Reading a Nanobody's Interface with RPAP2, Step by Step

The target is the RNA polymerase II subunit B1 CTD phosphatase RPAP2 homolog from Diptera, possibly one domain of it. The binder is a nanobody.

Target sequence: MEPRARSKSPKPKSPKSKRAAIMRQLRKMNEEQLRAAILKKKECNAKAAKIVEKLLDPIEDEKDLLKVLPDINQEHYQDIVEERAIMKICGFPLCKEQLGEIPKQKYHISSSSTKIYDLTERKHFCSGKCFKSSNYLKMQLLTSPLWLRDQEEIPEFKLLSLN

Starting nanobody: QVQLVESGGGSVQAGGSLRLSCAASGTTSSIFIFGWFRQAPGKEREGVAALSRVGGSTYYADSVKGRFTVSLDNAKNTVYLQMNSLKPEDTALYYCAAMAVNISSSNFGDDFDYWGQGTQVTVSA

Computed backbone of the complex, before any changes:
Amino acid sequence: MEPRARSKSPKPKSPKSKRAAIMRQLRKMNEEQLRAAILKKKECNAKAAKIVEKLLDPIEDEKDLLKVLPDINQEHYQDIVEERAIMKICGFPLCKEQLGEIPKQKYHISSSSTKIYDLTERKHFCSGKCFKSSNYLKMQLLTSPLWLRDQEEIPEFKLLSLN
Amino acid sequence: QVQLVESGGGSVQAGGSLRLSCAASGTTSSIFIFGWFRQAPGKEREGVAALSRVGGSTYYADSVKGRFTVSLDNAKNTVYLQMNSLKPEDTALYYCAAMAVNISSSNFGDDFDYWGQGTQVTVSA
């Protein structure tokens, strides 16, 4: 008669049996880390989407603009600029001007031989000042996905000051 | 300030290729657009290609689309113009130019702020 203990006890908790338990525990930890990462991604994306929507309307207070910049990256900022331009508003979030207010002839005048007016990003702004101001701000934003920022230092965002 | 130095010009037969380089030095962190311009004798200077440093978007004049490619090596602060399938009408003095975010050089801020001395490209039939 075969000893029951042999079928249940002989696992001198064999190295193979212990490795299987360890591997199962490690796999469970990886799954939990994956679920946490997916949740973090959703939360960051939702927050960024609300900021993008808010900045489609002109914002008057510079402090309000600077407060939301840590929660968006360059790609989100570009979405704001492009969506405002679709709405025929200057792409710079602090600007209230409509894109149709600048005489198009001045934008495309004979000086085109020394300027590149056909650069797509320039067409999103009412003026060269807004174009430069917006790019000065955009260059300070982080480029990484928001949910991949572990211990990145958030810069002190500054607006361009032109005298 | 920013200094731009072009190189890589020369003579080539039609259908050939050349690669121009523009090395930027000085306060290059303020540059957000690099441009390539050209001027043939007796003609106005014209824009050839441009690259936005921040978004990577590019512009090409219709006369060079599909033949020229602009690119940037940020580590070397060097912008390139790869010119393929060259034609005699591409003969010109080629200039590198840069636009900086912290300088306003015109009423609309659309001018390039820094210019190189140019490099000659000659394409023979």
């Amino acid at each position: 008669m075969e000893p029951r203990a042999r079928s249940k006890s002989p696992k001198p908790k064999s190295p193979k049996s212990k490795r299987a338990a360890i591997m199962r525990q490690l796999r469970k930890m990886n799954e939990e880390q994956l679920r946490a990462a997916i949740l973090k991604k959703k939360e960051c994306n939702a927050k960024a989407a609300k900021i993008v929507e808010k900045l489609l309307d002109p914002i008057e207070d510079e402090k309000d603009l600077l407060k939301v910049l840590p929660d968006i990256n360059q790609e989100h900022y570009q979405d704001i600029v492009e969506e405002r331009a679709i709405m025929k508003i200057c792409g710079f979030p602090l600007c209230k001007e409509q894109l149709g207010e600048i005489p198009k002839q001045k934008y495309h005048i004979s000086s085109s031989s020394t300027k590149i007016y056909d650069l797509t990003e320039r067409k999103h702004f009412c003026s060269g000042k807004c174009f430069k101001s917006s790019n000065y701000l955009k260059m300070q934003l982080l480029t990484s996905p928001l949910w991949l920022r572990d211990q990145e230092e958030i810069p002190e965002f500054k607006l361009l000051s032109l005298n | 300030q920013v200094q731009l130095v072009e190189s890589g010009g020369g003579s080539v037969q039609a259908g050939g290729s050349l690669r121009l380089s523009c090395a930027a030095s000085g306060t290059t962190s303020s540059i957000f657009i690099f441009g390539w311009f050209r001027q043939a004798p007796g003609k106005e200077r014209e824009g050839v290609a441009a690259l936005s440093r921040v978004g990577g978007s590019t512009y090409y004049a219709d006369s060079v689309k599909g033949r020229f490619t602009v690119s940037l090596d940020n580590a070397k602060n060097t912008v390139y113009l790869q010119m393929n399938s060259l034609k005699p009408e591409d003969t010109a003095l080629y200039y590198c130019a840069a636009m900086a975010v912290n300088i306003s050089s015109s009423n609309f801020g659309d001018d390039f702020d820094y210019w190189g001395q140019g490099t000659q490209v000659t394409v023979s039939a």

Every structure and every binding effect described here is a model's prediction, not a laboratory finding. Residue numbers simply count along each chain, so they may differ from antibody numbering schemes.

The site is mostly helical. In the starting model, binder F32 and I33 (CDR1) and M99 (CDR3) gather around target F131, with F32 also reaching K132, N135 and M139. Binder V54 (CDR2) sits against target K138 and M139, and Y59 (CDR2) against L119. In CDR3, V101 meets target N135 and Y136, F112 meets I116, and two acids form salt bridges: D110 with R122, and D113 with K132. Each step below changes the running best, which is replaced only when a variant is predicted to do better.

Step 1. Q: Three CDR1 mutations come together: S30L, F32L and I33N. Is this variant predicted to bind the target more weakly than the starting design, or more strongly?

A: Much more weakly, by prediction, so the starting design stays. Its F32 rests on target F131, K132, N135 and M139, its I33 touches F131, and S30 has no lasting contact. The variant gets no reliable placement on the target, so there are no new contacts to compare. Those lost contacts cannot show which of the three mutations matters.

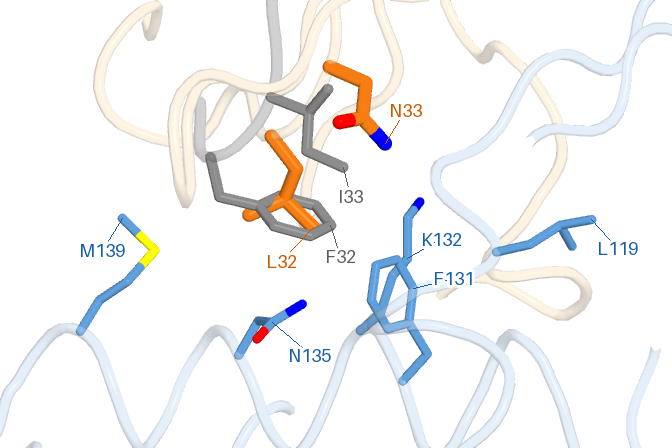
Close-up of F32L and I33N near target L119, F131, K132, N135 and M139, with the old side chains gray, the new ones orange and the target's residues blue. In every panel, a dashed line is a polar contact in that particular model; some don't hold up in repeat predictions, and the text doesn't count them.

Step 2. Q: Now I33A in CDR1 joins I103P and S104D in CDR3. Is the combined effect on predicted affinity positive, negative or null?

A: Negative, by prediction, and the starting design remains the running best. I33 meets target F131, while I103 and S104 make no steady contact, and the model cannot settle the variant on the site. One possible reason is that proline stiffens the backbone at 103, though the three mutations are not separated.

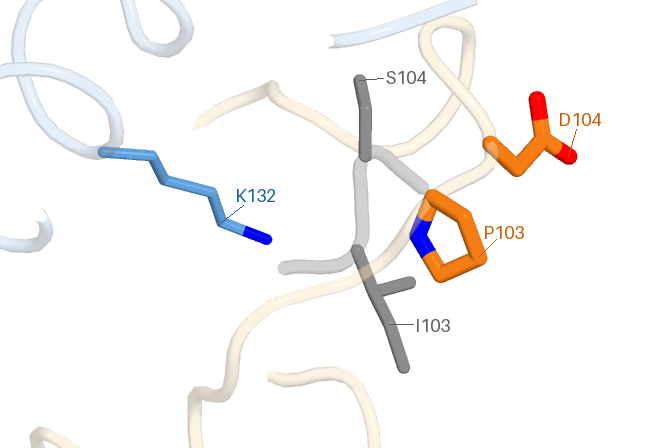
Close-up of I103P and S104D near target K132, with the variant laid onto the earlier design's pose.

Step 3. Q: F32L and I33N return, this time with M99I in CDR3. Should the trio go into the affinity-maturation round?

A: Yes; it seems to boost binding, and by a large predicted margin. All three mutations are carried forward. L32 keeps target K132 and N135 but gives up F131 and M139; N33 only grazes T120 and F131; I99 trades K132 for I116 while keeping F131. The whole pose shifts: binder F37 and A50 now rest on L119, and the backbone of R45 hydrogen-bonds to K115. Nonpolar I99 plausibly suits nonpolar I116 and F131. Still, step 1 had the same L32 and N33 without this gain, so the partners matter, and M99I alone remains untested.

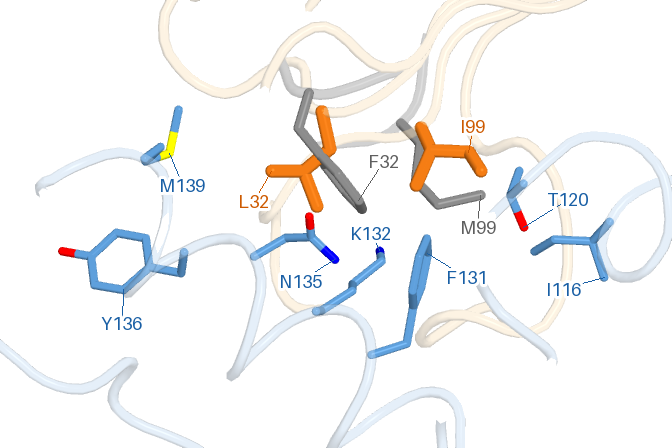
Close-up of F32L and M99I near target I116, T120, F131, K132, N135, Y136 and M139.

Step 4. Q: For a short report, what is the expected effect of Y59N in CDR2 together with D110T and F112W in CDR3?

A: Expected to diminish binding greatly; the step 3 design stays. There, Y59 lies against target L119 and T120 and hydrogen-bonds to E121, D110 has its salt bridge with R122, and F112 sits on T120. No trustworthy pose emerges for the variant. Threonine has no charge to pair with R122, which may contribute, but the other two mutations could as well.

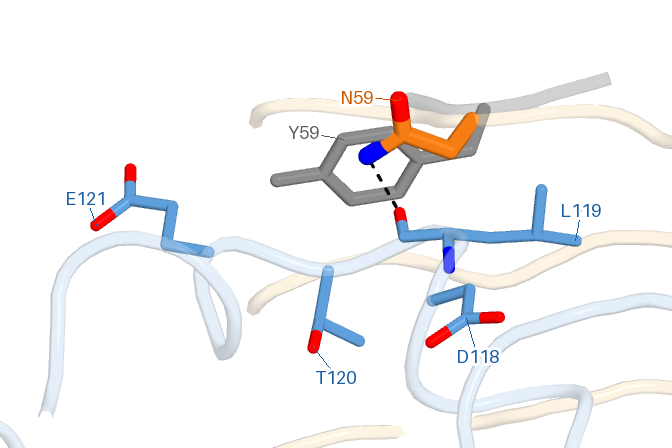
Close-up of Y59N near target D118, L119, T120 and E121.

Step 5. Q: Take S57T in CDR2 with N102F and F112Y in CDR3. Is predicted binding weaker than the running best's, or stronger?

A: Much weaker, by prediction, and nothing is carried forward. S57 and N102 have only glancing contacts, with target E121 and K132 respectively, while F112 rests on T120. The model finds no dependable arrangement for the variant. These modest contacts do not explain so large a predicted loss.

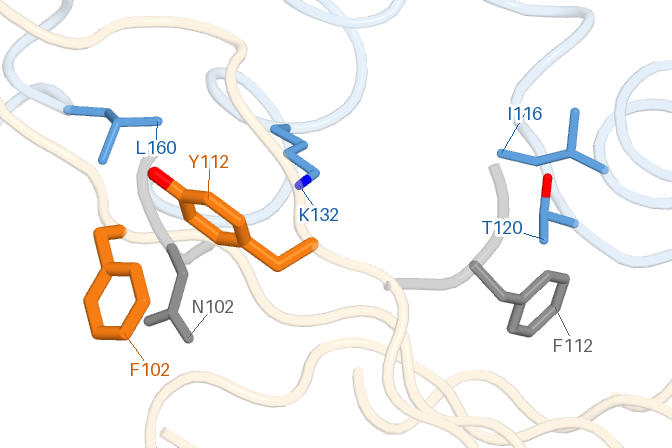
Close-up of F112Y and N102F near target I116, T120, K132 and L160, with the variant laid onto the earlier design's pose.

Step 6. Q: V54L in CDR2 is paired with I103Y and G109P in CDR3. Is the effect on predicted affinity positive, negative or null?

A: Negative, and strongly so in the prediction; the step 3 design holds. V54 sits against target K138 and M139, I103 grazes S161, and the backbone of G109 hydrogen-bonds to R122. The variant's position is left unresolved. Proline at 109 may disturb that backbone bond, but V54L and I103Y changed at the same time.

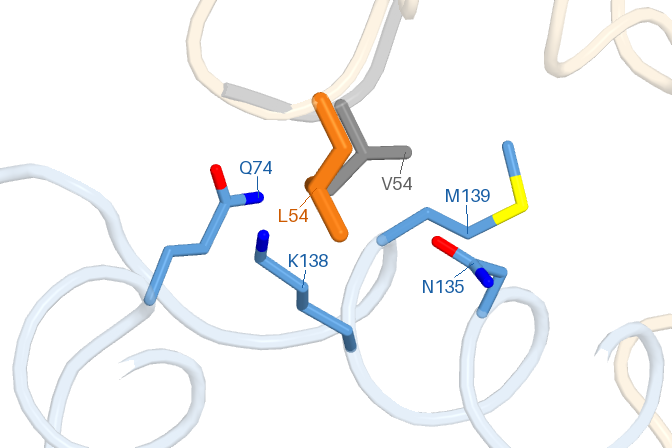
Close-up of V54L near target Q74, N135, K138 and M139, with the variant laid onto the earlier design's pose.

Step 7. Q: Should I31V in CDR1, S57T in CDR2 and F108N in CDR3 go into the affinity-maturation round?

A: Optional; predicted binding seems unaffected, and the running best is kept. The light touches of I31 on target M139 and S57 on E121 disappear. F108 loses its packing against K129, K132 and L162, and N108 merely brushes G128 and K129. The F108 contact therefore probably adds little here, unless another change offsets its loss. S57T is also tolerated in this company, which makes it a less likely culprit in step 5.

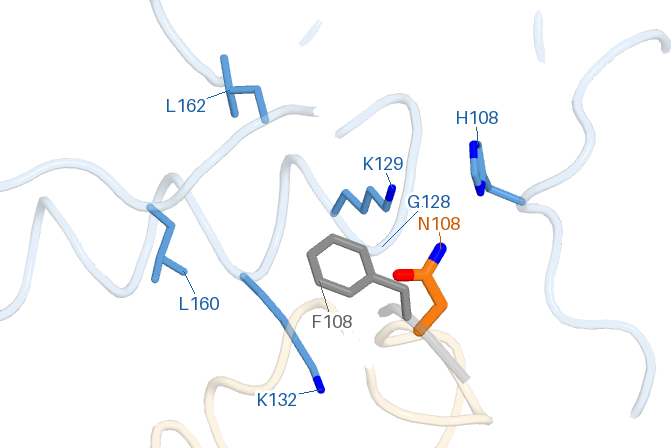
Close-up of F108N near target H108, G128, K129, K132, L160 and L162.

Step 8. Q: A short answer, if you would be so kind: what effect on binding is expected from I31T and L32F in CDR1 with Y59T in CDR2?

A: A large drop in predicted binding, so the running best is unchanged. L32 rests on target K132 and N135, I31 brushes M139, and Y59 holds L119, T120 and E121. The variant has no believable pose. Threonine lacks tyrosine's aromatic ring, a plausible loss at 59, although L32F, which restores the starting residue, could also be at fault in the shifted pose.

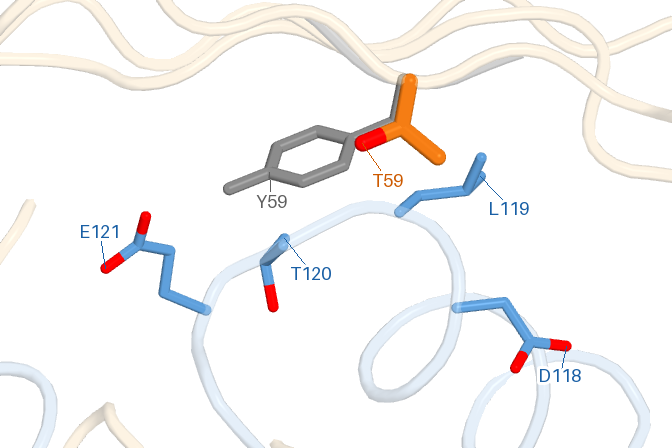
Close-up of Y59T near target D118, L119, T120 and E121, with the variant laid onto the earlier design's pose.

Step 9. Q: S57T and Y59K in CDR2 meet F112L in CDR3. Is the variant predicted to bind more weakly than the running best, or more strongly?

A: Much more weakly, by prediction; the step 3 design still leads. Y59 spans target L119, T120 and E121, and F112 covers T120. Once more the model cannot place the variant securely. Lysine's positive charge could in principle suit E121, so loss of the aromatic ring is the likelier problem at 59, if that position is to blame rather than 112.

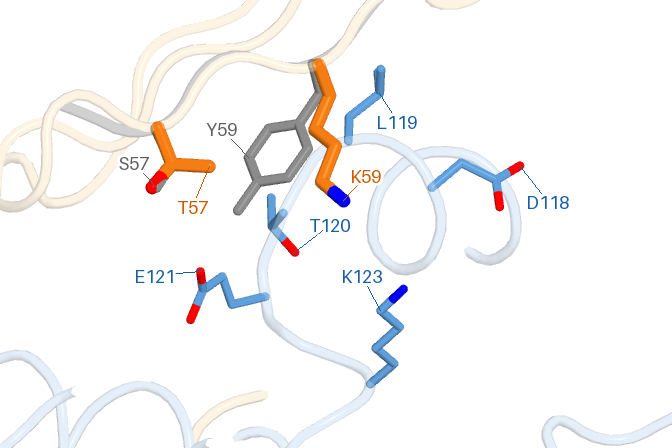
Close-up of Y59K and S57T near target D118, L119, T120, E121 and K123, with the variant laid onto the earlier design's pose.

Step 10. Q: Is the predicted effect of L32P in CDR1, S57K in CDR2 and I103T in CDR3 positive, negative or null?

A: Negative, with a large predicted loss, and no mutation is kept. L32 sits on target K132 and N135, while S57 and I103 only skim E121 and S161. The variant yields no usable pose. Proline's rigid backbone may not suit CDR1 at 32, but the trio is tested only as a whole.

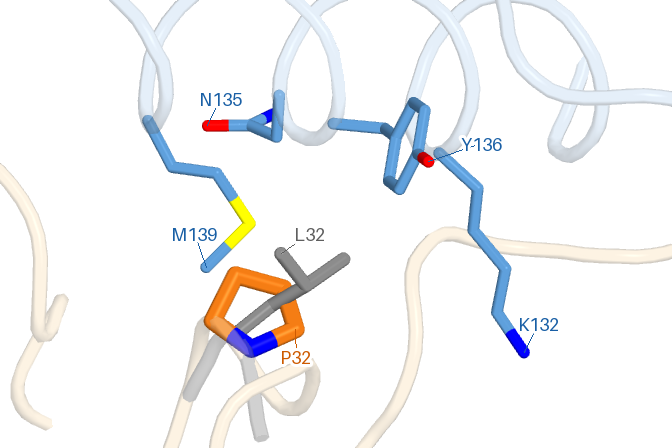
Close-up of L32P near target K132, N135, Y136 and M139, with the variant laid onto the earlier design's pose.

Step 11. Q: Should S30L in CDR1, with S104G and S105G in CDR3, go into the affinity-maturation round?

A: Yes; it seems to boost binding, a clear predicted gain, and all three join the running best. L30 now brushes target Y136. Neither glycine touches the target, just as the serines did not, yet their neighbors improve: I103 settles on Y136, N107 on K132, and D110 packs against R122 as well as keeping its salt bridge. The R45 backbone bond to K115 is lost. Glycine's flexibility may let CDR3 adapt, though S30L cannot be separated from that effect.

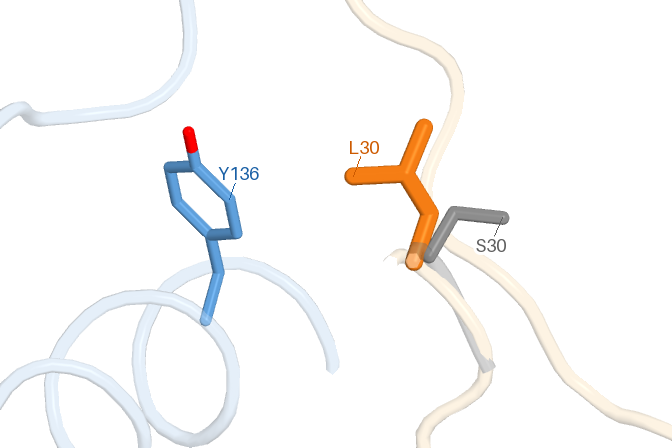
Close-up of S30L near target Y136.

Step 12. Q: For the report again: what is the expected effect of L30I in CDR1 with A50P and G55I in CDR2?

A: Expected to diminish binding severely, so the step 11 design stays. L30 grazes target Y136, A50 rests on L119, and G55 just meets Q74. The variant's pose cannot be trusted. Isoleucine is far bulkier than glycine and may crowd position 55, but A50P is an equally open suspect.

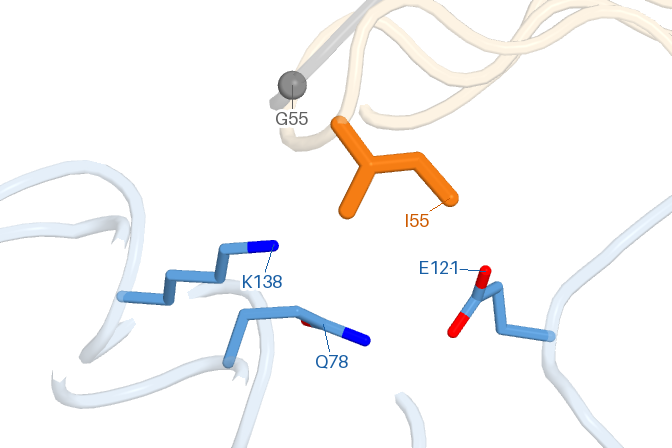
Close-up of G55I near target Q78, E121 and K138, with the variant laid onto the earlier design's pose.

Step 13. Q: L32Y in CDR1 is combined with D110H and D111T in CDR3. Is predicted binding weaker than the running best's, or stronger?

A: Much weaker, by prediction, and the step 11 design is retained. L32 covers target K132 and N135, D110 both packs against and salt-bridges R122, and D111 grazes I116. The model offers no firm pose for the variant. Histidine lacks aspartate's negative charge, a plausible cost opposite R122, though not an isolated one.

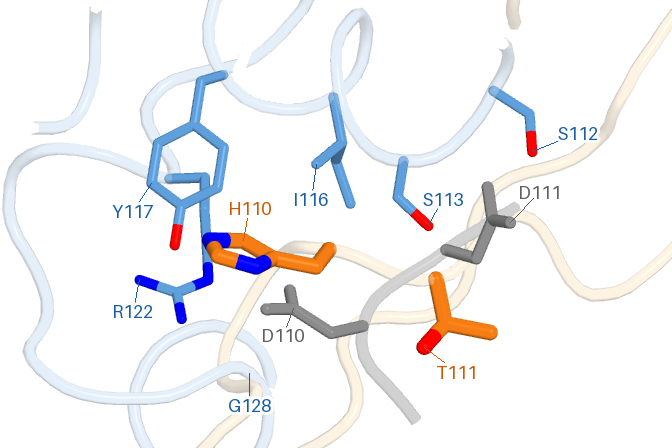
Close-up of D110H and D111T near target S112, S113, I116, Y117, R122 and G128, with the variant laid onto the earlier design's pose.

Step 14. Q: All in CDR3 this time: I103L, N107G and D111L. Is the effect on predicted affinity positive, negative or null?

A: Negative, by a wide predicted margin; the running best stands. I103 lies on target Y136, N107 on K132, and D111 lightly against I116. The variant is not placed with any certainty. Glycine has no side chain to cover K132, which may hurt, but the contribution of the two leucines is unknown.

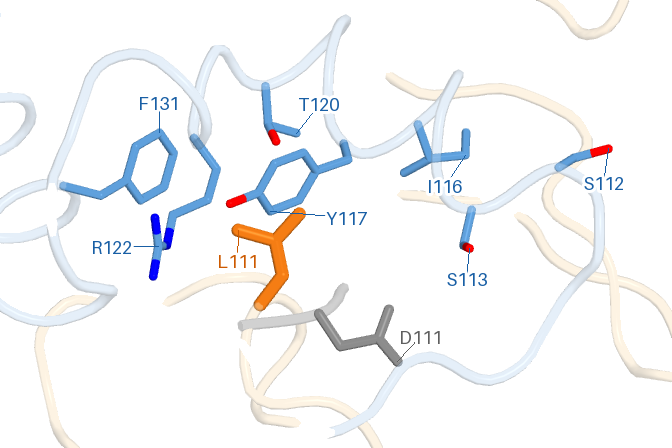
Close-up of D111L near target S112, S113, I116, Y117, T120, R122 and F131.

Step 15. Q: Should V54W in CDR2, with F108W and D111R in CDR3, go into the affinity-maturation round?

A: No; it seems to undermine binding, with a large predicted loss, so the step 11 design is kept. V54 sits on target K138 and M139, F108 on K129, and D111 beside I116. No secure pose comes out for the variant. Tryptophan is much larger than valine and may not fit at 54, although the other two mutations remain possible causes.

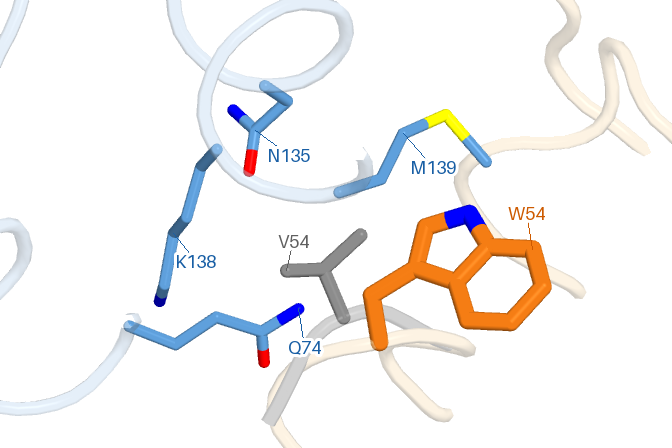
Close-up of V54W near target Q74, N135, K138 and M139, with the variant laid onto the earlier design's pose.

Step 16. Q: In brief, please: what is the expected effect on binding of V54L in CDR2 with I103W and D110N in CDR3?

A: A large predicted loss of binding, and the step 11 design remains the running best. V54 holds target K138 and M139, I103 covers Y136, and D110 pairs with R122. The variant's placement stays uncertain. Asparagine is close to aspartate in size but uncharged, so losing the salt bridge is a reasonable suspicion, not a proven cause.

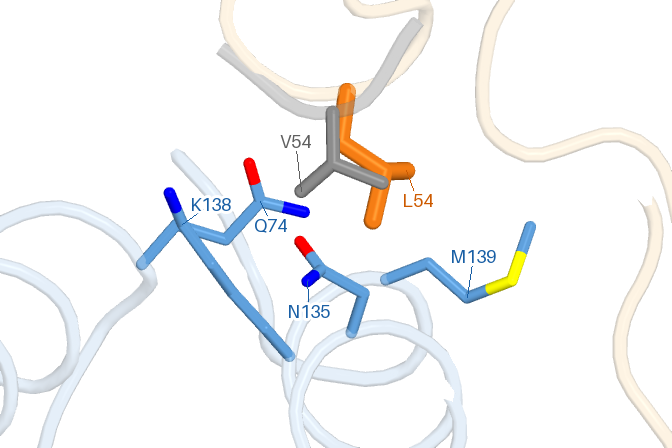
Close-up of V54L near target Q74, N135, K138 and M139, with the variant laid onto the earlier design's pose.

The best design overall is therefore the one from step 11, carrying S30L, F32L, I33N, M99I, S104G and S105G. It is predicted to bind far better than the start, and its modelled interface earns moderate confidence.

Final nanobody: QVQLVESGGGSVQAGGSLRLSCAASGTTSLILNFGWFRQAPGKEREGVAALSRVGGSTYYADSVKGRFTVSLDNAKNTVYLQMNSLKPEDTALYYCAAIAVNIGGSNFGDDFDYWGQGTQVTVSA

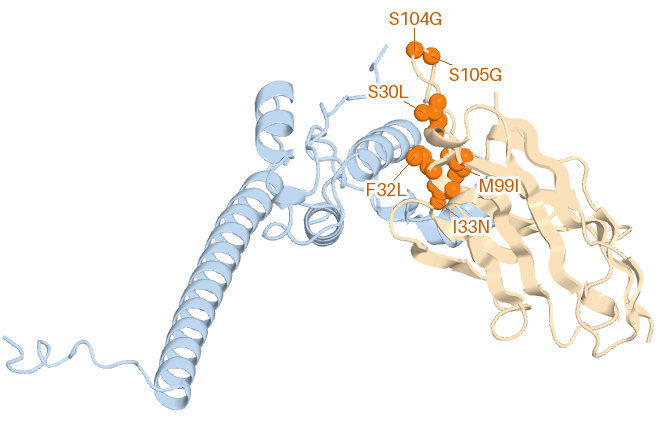
The whole final complex, with the target pale blue, the binder pale orange and the side chains that differ from the start shown as orange spheres.

What does this target want from a binder? The predictions favor a compact nonpolar side chain at 32, where L32 rests on target K132 and N135; phenylalanine, tyrosine and proline all came in losing sets once the pose had shifted. They favor isoleucine at 99, facing I116 and F131, and valine at 54, against K138 and M139, where leucine and tryptophan both fared badly in company.

Y59 looks worth keeping for L119, T120 and E121: asparagine, threonine and lysine each appeared in a set with much weaker predicted binding. So does the negative charge of D110 opposite R122, since threonine, histidine and asparagine all did too. D113 keeps its salt bridge with K132 but was never varied. In CDR3, I103 covers Y136 in the final model, and none of its five replacements was in a winning set. Glycines at 104 and 105 seem welcome without touching the target.

Position 108 looks more forgiving, at least toward asparagine, and S57T can be neutral. The predictions advise against removing the acid at 110, placing proline at 32, 50, 103 or 109, or enlarging position 54. Because every mutation was tested in a set of three, these are leanings, and single changes would be needed to confirm them.